# Changing a nanobody against a collagen-like protein

The target was a collagen-like protein from Cyclobacteriaceae, or possibly one domain of it: MVALFVLPACEGPEGPQGPPGVAGVDGQDGEDGEDGISLLNLVVEAEVDFTAENNYSSAFTFEIGEGDNLLVYMLWNVIDEKPLWAPLPNTVFLDEEKTLIYNYQFTADFFMVFMTANTNLSEISEDWKLNHYFRIVYLPGDFLQTNAKIDLNDYEAVTKALGVSEADVVKLD

The starting binder was this nanobody, numbered sequentially like the target: DVQLQESGGGLVQAGGSLRLSCAASGSISSFIRIGWWRQAPGKEREFVARIAYLSGTRLADSVKGRFTISIDSAENTLALQMNRLKPEDTAVYYCFALSGGEYWGQGTQVTVSS

Predicted structure:
Amino acid sequence: MVALFVLPACEGPEGPQGPPGVAGVDGQDGEDGEDGISLLNLVVEAEVDFTAENNYSSAFTFEIGEGDNLLVYMLWNVIDEKPLWAPLPNTVFLDEEKTLIYNYQFTADFFMVFMTANTNLSEISEDWKLNHYFRIVYLPGDFLQTNAKIDLNDYEAVTKALGVSEADVVKLD
Amino acid sequence: DVQLQESGGGLVQAGGSLRLSCAASGSISSFIRIGWWRQAPGKEREFVARIAYLSGTRLADSVKGRFTISIDSAENTLALQMNRLKPEDTAVYYCFALSGGEYWGQGTQVTVSS
């Protein structure tokens, strides 16, 4: 894991980058139902601010079972007063020369959303960096095999196949 | 493909009021974020106020208590009510929306004379 610091940490992410990533810091902390995402909480919603102080990334302690997977979507549009959740990675062409990407990565006990760009992130408008909403969808190990025909870019199709309604979405603080 | 058009700017004496309006070519309620930014001569564009789909209303500290942002669903417009205006509120005010992309109006000039 060269740029992926395996390293586990609970706050202030290490960033997608260098020697070991962090995490296992507290793969187990948050005992009172705040131990990250569980199988009973198949969809989790997080509001993220990307700042210089957090290296334009946000990390969450999270336990992923062997063979399980994650998909991540972000609030991207509102059509007829209903949200549209776009899949990550999400590439934004800010102009003819500048590109911004929202992306994610995870390990068995660590999940992170982050931004990258081909320009200095400090020069990008705060509207692209602050108050963005992500939904992390937990896929049990046989989901992809059992549902091979589902368009994974379609948040509604995926959550319908999981049997998850809006009332089942757990919001992280 | 979204068009935003501001109106309501003008010259006003300090202590006065103005109401800005922003019309959208699509539904004003179909944005994850819609609001106002302003830019004074020689300064960087700064946040004024916005309404967001999930997080509601936010105003910059410099305008709290004086400005109010609202959506008029019947007129399909975003409004900024500006009261107790100060010379430092002088700027071009831009309507801004975020939804799949970034959309800006052409701006409306607000000038507050002392």

Nothing was measured at the bench; all structures and effects on binding were computed.

## S29T

Toward the target, the S29T variant was predicted to be about as good a binder as the starting design, our reference. Ser29, in the binder's CDR1 loop, rested against the target's Glu81, and threonine formed a hydrogen bond with the same residue. Either small hydroxyl side chain apparently suited the spot, and the reference kept its serine.

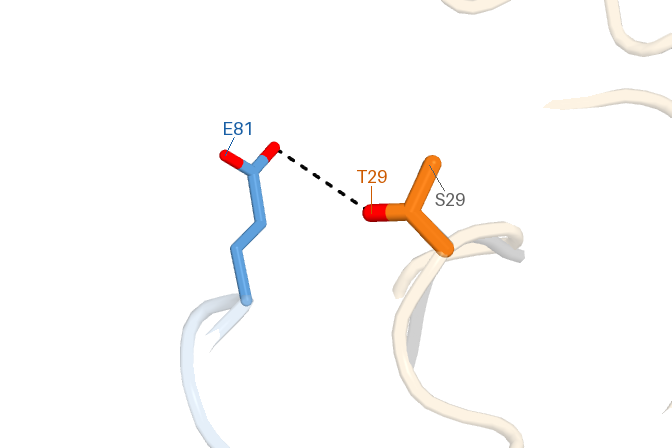
S29T beside Glu81, with the old side chain in gray, the new one in orange and the target in blue. Here and below, any dashes link polar atoms that lie close in one sampled model; the text goes by what most predictions agree on, which may be fewer bonds.

## R33Y

When R33Y was introduced, predicted binding weakened sharply. Arg33 in CDR1 had formed hydrogen bonds to the target's backbone at Asp127, Leu130 and Asn131, plus a salt bridge with Asp127. With tyrosine, the binder could not be placed reliably. A single hydroxyl on a rigid ring presumably could not replace arginine's fan of hydrogen-bond donors, and Arg33 stayed.

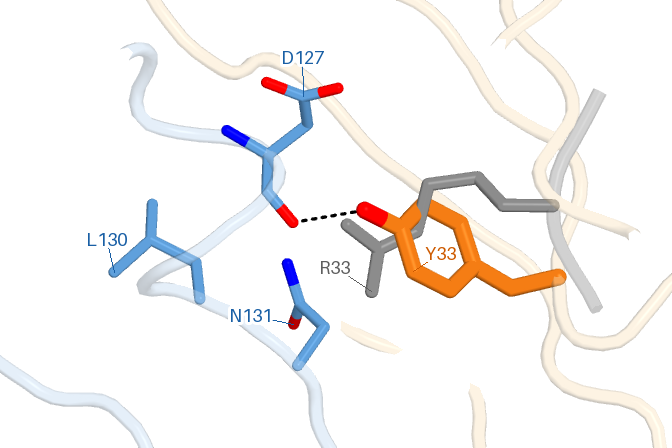
R33Y with the target's Asp127, Leu130 and Asn131.

## L54R

With L54R, the modelled association seemed to hold. Leu54 in CDR2 had lain against the target's Leu75 and Tyr133. Arginine kept the Tyr133 contact and formed a salt bridge with Glu45, but came near the target's positively charged Arg135 and Lys171. Elsewhere, the binder's Ile32 and Ser55 gained contacts while Arg33 lost its salt bridge. Gains and costs may have cancelled, and leucine was retained.

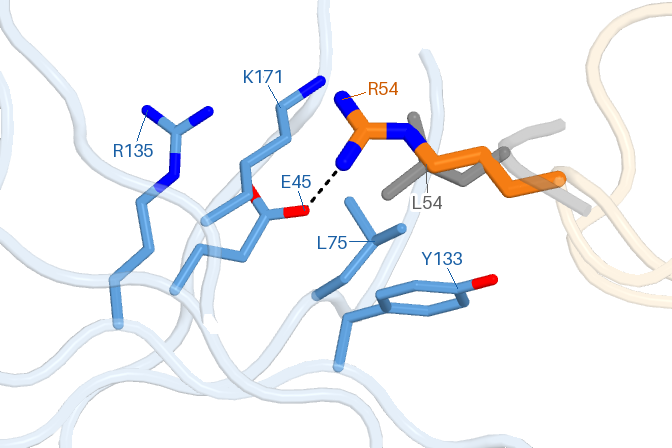
L54R among the target's Glu45, Leu75, Tyr133, Arg135 and Lys171.

## Y53D

According to the model, Y53D probably impaired recognition severely. Tyr53 in CDR2 had covered the target's Val78 and Pro83, whereas the aspartate design found no convincing binding position. A short, charged side chain was likely a poor substitute for a ring on this nonpolar patch. The change was dropped.

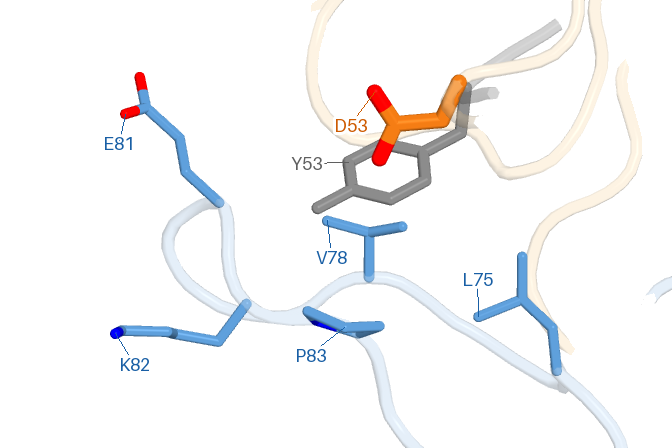
Y53D near the target's Leu75, Val78, Glu81, Lys82 and Pro83.

## I32V

For the I32V variant, the predicted strength of binding grew. Ile32 in CDR1 had touched the target's Leu75, Asn77 and Val78; valine touched Leu75, Trp76 and Asn77. The binder's Ser30 now met Val78, and both Ser30 and Tyr53 formed hydrogen bonds to the target's backbone at Glu81. Trimming one carbon may have let the loops settle closer. This design became the reference.

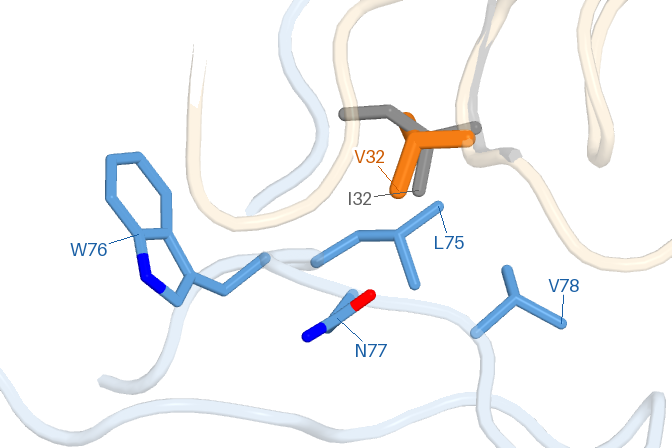
I32V with the target's Leu75, Trp76, Asn77 and Val78.

## S27D and S55Y

The binder was altered by S27D and S55Y, and its predicted grip loosened greatly. Ser27 in CDR1 had only grazed the target's Glu81, while Ser55 in CDR2 had leaned on the target's Tyr133. No dependable complex emerged afterward. Aspartate might have repelled Glu81, or tyrosine might have been too bulky, but the effects could not be separated. Neither change was kept.

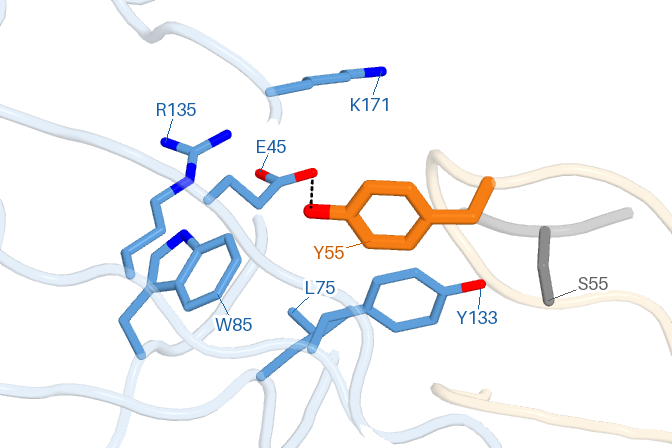
S55Y with the target's Glu45, Leu75, Trp85, Tyr133, Arg135 and Lys171.

## S30A

The S30A variant was predicted to bind the target less well than the reference. Ser30 in CDR1 had contacted the target's Val78 and bonded to the backbone of Glu81. Alanine lost that bond and scarcely reached Val78, and the binder's Ser29 also let go of Glu81. A polar side chain seemed to help pin this loop, and serine remained.

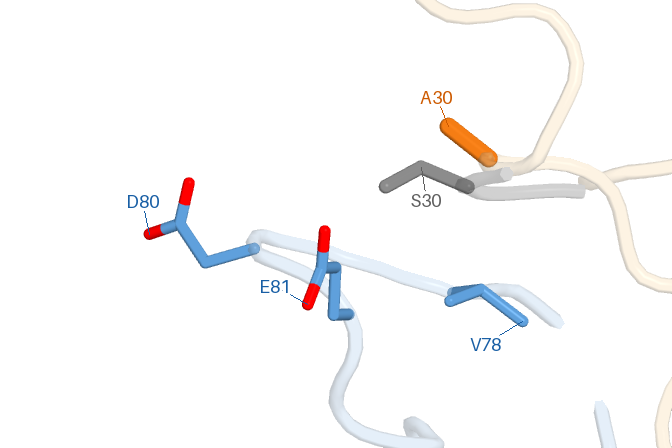
S30A beside the target's Val78, Asp80 and Glu81.

## E102Q

Once E102Q was introduced, computed binding fell steeply. Glu102 in CDR3 sat near the target's Asp127, so removing its negative charge might have been expected to relieve repulsion. Glutamine, however, made only glancing contact with the target's Ser125, Asp127 and Trp128. The contacts did not explain so large a loss. The reference kept glutamate.

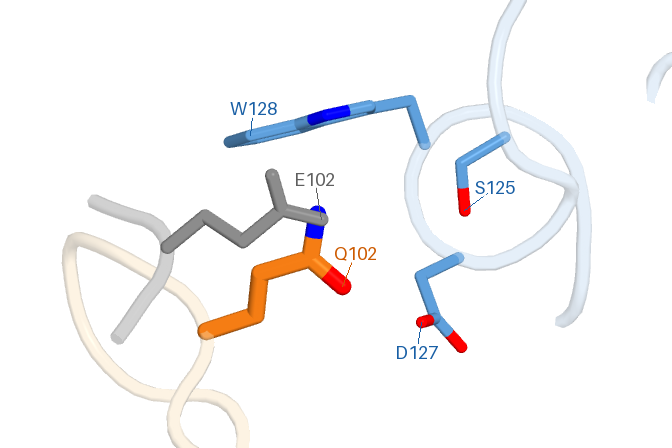
E102Q with the target's Ser125, Asp127 and Trp128.

## V32A and G100M

With V32A and G100M, the modelled association seemed to deteriorate badly. The binder's Val32 had nestled against the target's Leu75, Trp76 and Asn77, and Gly100 in CDR3 had shared a backbone-to-backbone hydrogen bond with Trp76. The new design had no trustworthy placement. Alanine may have left a gap, or methionine may have disturbed a backbone shape that needed glycine. Both were discarded.

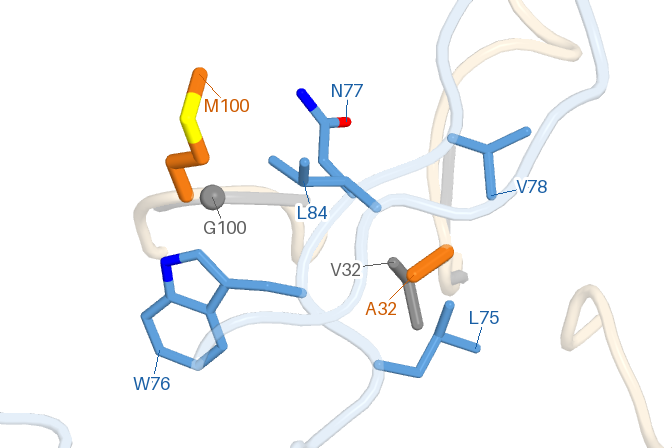
V32A and G100M with the target's Leu75, Trp76, Asn77, Val78 and Leu84.

## Y53R and R58Q

In the model, Y53R with R58Q probably did great harm to recognition. In CDR2, Tyr53 had contacted the target's Leu75, Val78 and Pro83 and bonded to the Glu81 backbone, while Arg58 had a hydrogen bond to the target's Asn131. Afterward, the binder's position was uncertain. Losing the ring was a plausible cause, given Y53D, although R58Q could have contributed. The reference stood.

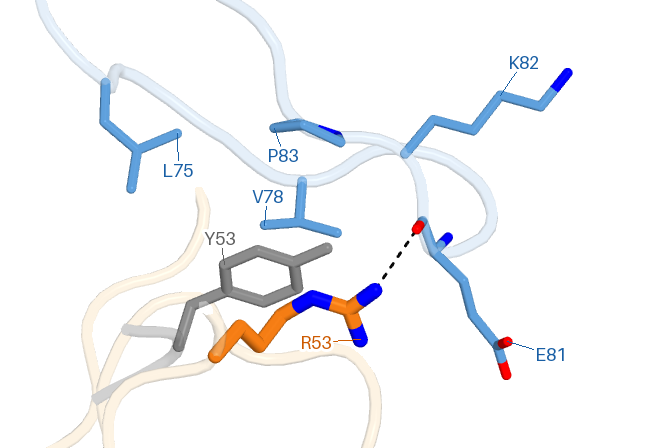
Y53R near the target's Leu75, Val78, Glu81, Lys82 and Pro83.

## R50H

For the R50H variant, predicted binding persisted at about the same strength. Arg50 in CDR2 had formed a hydrogen bond with the target's Asn131. Histidine found no lasting partner, and the binder's Ser55 slipped off the target's Tyr133. Those contacts therefore appeared dispensable here, but with no gain, arginine stayed.

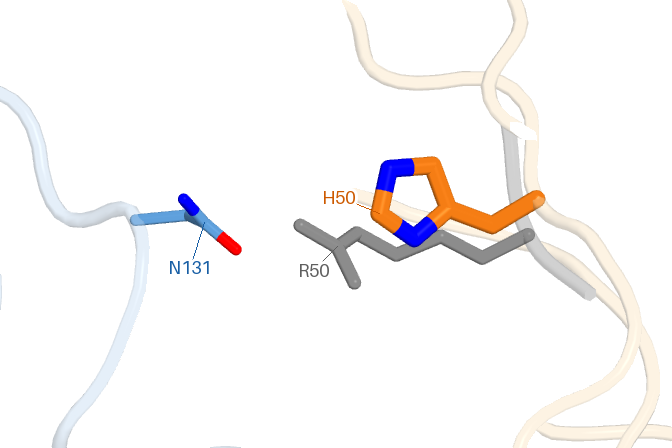
R50H and the target's Asn131.

## R58T and G100L

The binder received R58T and G100L, and its computed hold became far looser. Its Arg58 had bonded to the target's Asn131, and its Gly100 to the backbone of the target's Trp76; now no credible arrangement was found. Both designs replacing Gly100 had fared badly, hinting at little room for a side chain. Yet so had both replacing Arg58, and neither position was changed alone. The pair was set aside.

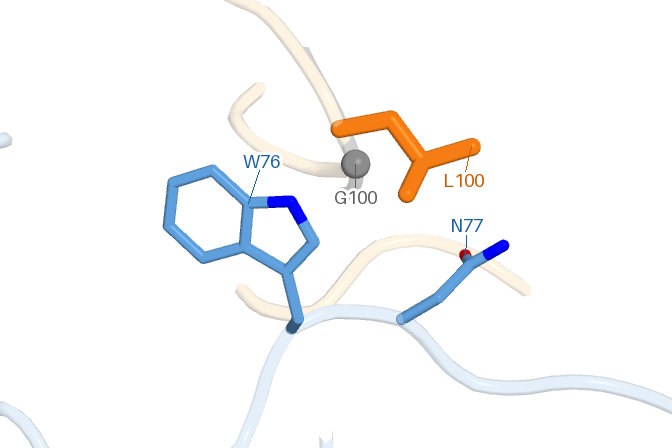
G100L beside the target's Trp76 and Asn77.

## S30N and S99G

The variant with S30N and S99G was predicted to be a better binder than the reference. In CDR1, Asn30 preserved serine's contacts with the target's Val78 and Glu81, while also touching Ile79 and bonding to the Asp80 backbone. In CDR3, Gly99 gave up serine's hydrogen bonds to the target's Asn77 and Val78 backbone, merely brushing Trp76 and Asn77.

The amide's longer reach may have outweighed that loss, or glycine's flexibility may itself have helped. Both changes entered the new reference, with the credit unresolved.

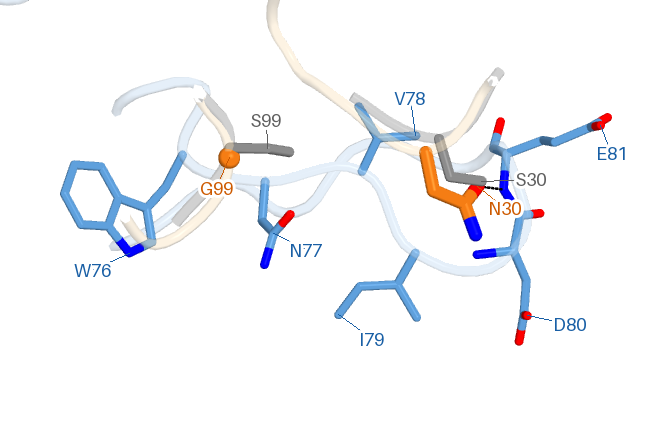
S30N and S99G along the target's stretch from Trp76 to Glu81.

## L98F

When L98F was introduced, predicted binding improved. Leu98 in CDR3 had contacted the target's Trp128, while phenylalanine also reached Trp76, Asp127 and His132. The broad ring probably filled this largely aromatic site more fully.

Elsewhere, the binder's framework residue Trp37 met the target's Glu126, and its Arg50 formed a salt bridge with the target's Glu47. The binder's Arg33 settled against Asn131 but lost its salt bridge to Asp127. This design became the reference.

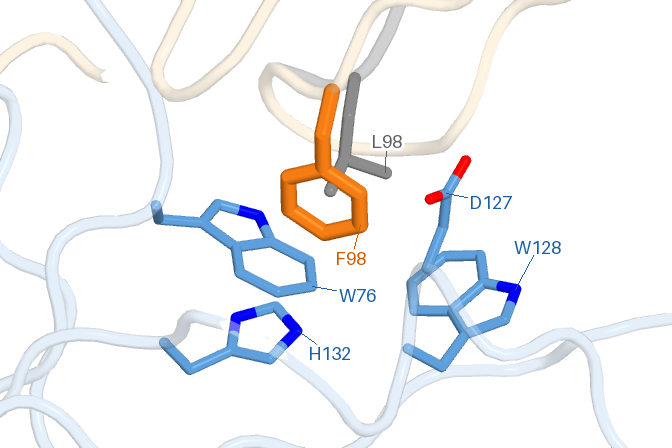
L98F among the target's Trp76, Asp127, Trp128 and His132.

## F98S

With F98S, the predicted association seemed to deteriorate drastically. Serine traded all the ring's packing for a hydrogen bond to the target's Asp127. The binder's Arg33 regained its salt bridge there but lost its bond to the target's Leu130 backbone. New polar contacts apparently could not compensate for emptying the aromatic site, and Phe98 was kept.

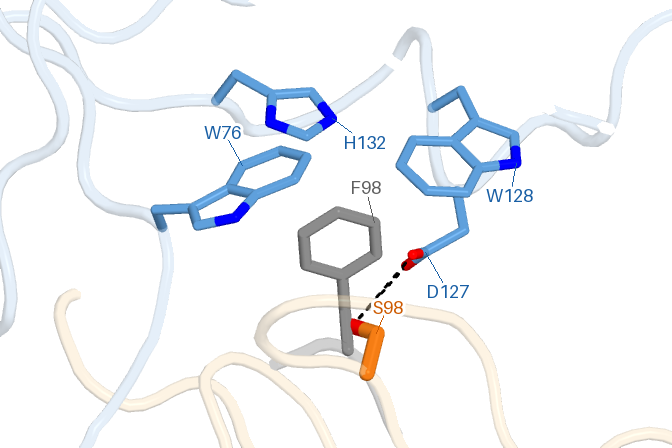
F98S among the target's Trp76, Asp127, Trp128 and His132.

## I34V and G56N

By the model's account, I34V with G56N probably impaired recognition. Position 34 in CDR1 had no stable target contact before or after. In CDR2, Gly56 had none either, and asparagine only skimmed the target's Glu47 and Tyr133.

The effects seemed indirect. The binder's Arg50 and Arg58 gained contacts, but its Asn30, Tyr53 and Leu54 lost theirs with the target's Ile79, Glu81 backbone and Leu75, respectively. Either change might have shifted the loops, and neither was carried forward.

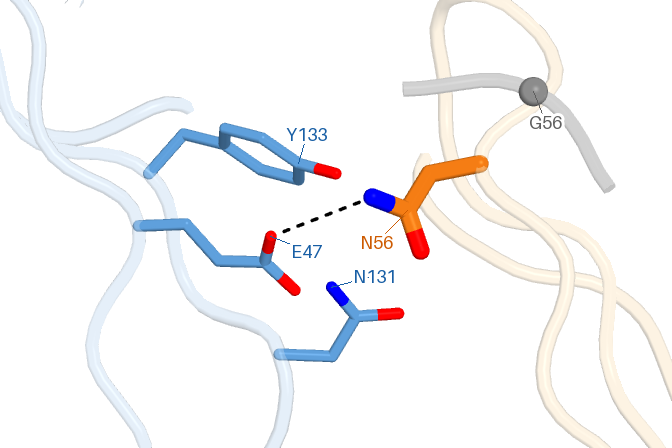
G56N with the target's Glu47, Asn131 and Tyr133.

## A52D

For the A52D variant, computed binding strength stayed roughly level. Ala52 in CDR2 had lightly touched the target's Tyr133, whereas aspartate lay near the target's similarly charged Glu47. The binder's Arg50 gained contact with the target's Asn131, while its Trp37 and Ser55 lost packing. This position seemed to tolerate the charge, but the reference retained alanine.

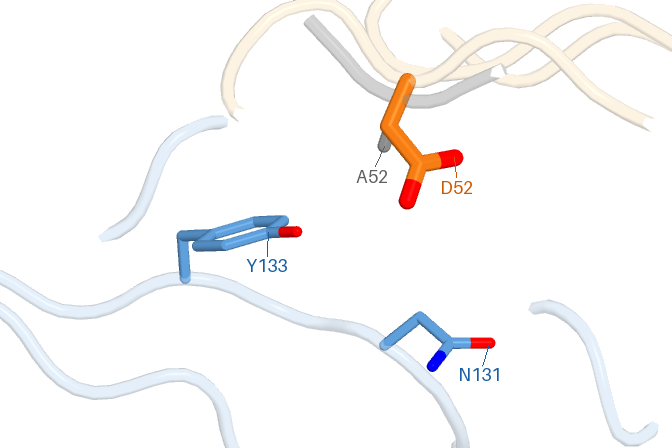
A52D beside the target's Asn131 and Tyr133.

## L54R on the updated reference

The binder was again altered by L54R, and this time its predicted grip loosened. Leu54 now lay against the target's Leu75, Trp85 and Tyr133. Arginine lost Trp85 and once more paired with the target's Glu45, close to Arg135 and Lys171. The binder also lost Arg50's salt bridge and some packing by Tyr53 and Ser55. A once neutral change may have become costly because there was now a closer fit to disturb. Leucine stayed.

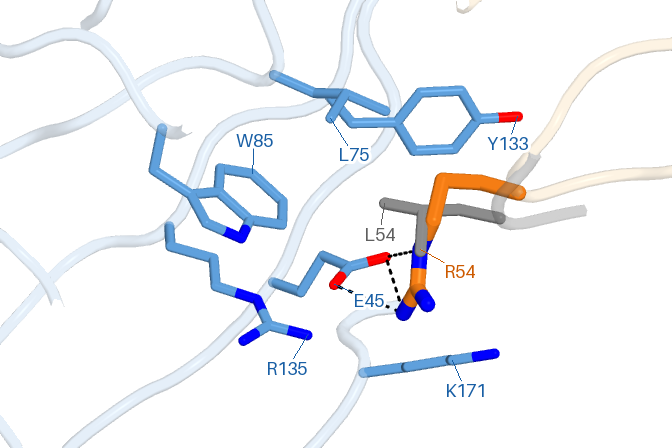
L54R among the target's Glu45, Leu75, Trp85, Tyr133, Arg135 and Lys171.

## S30N, I32V, L98F and S99G together

The best design carried these four changes. Its interface was modelled with confidence, and it was predicted to bind far better than the starting nanobody.

Its sequence was: DVQLQESGGGLVQAGGSLRLSCAASGSISNFVRIGWWRQAPGKEREFVARIAYLSGTRLADSVKGRFTISIDSAENTLALQMNRLKPEDTAVYYCFAFGGGEYWGQGTQVTVSS

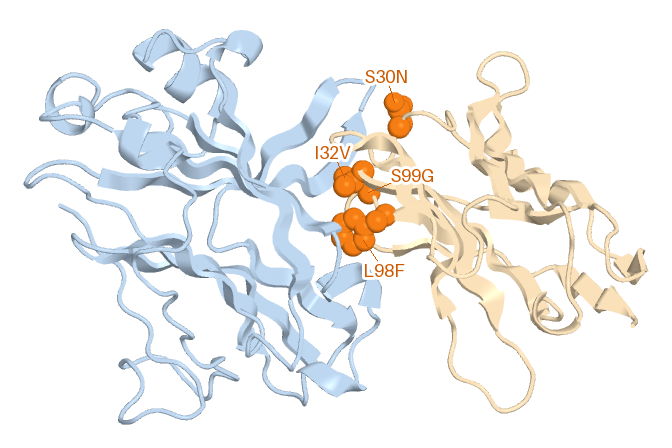
The whole complex, with the target in pale blue, the binder in pale orange and the side chains changed by S30N, I32V, L98F and S99G as orange spheres.

So what did this target want from a binder? Along the target's stretch from Leu75 to Pro83, the predictions favored a compact hydrophobic valine at binder position 32, a tyrosine ring at 53, and a polar side chain at 30 that could bond to backbone, with asparagine succeeding alongside Gly99. Against the target's Trp76, Trp128 and His132, they favored an aromatic ring at binder position 98, where phenylalanine beat both leucine and serine.

They also favored keeping the binder's hydrophobic Leu54 and its Arg33, whose backbone hydrogen bonds seemed to matter more than its salt bridge. The binder's Glu102 was preferred to glutamine for unclear reasons, and retaining Gly100 looked prudent, though that evidence came only from paired changes. Binder positions 29, 50 and 52 tolerated the substitutions tried.

The predictions argued against charge at binder position 53, a small polar residue at 98 and possibly bulk at 100. Above all, they discouraged giving up snug nonpolar packing or Arg33's hold on the target's backbone, and an extra salt bridge was no assurance of a better design.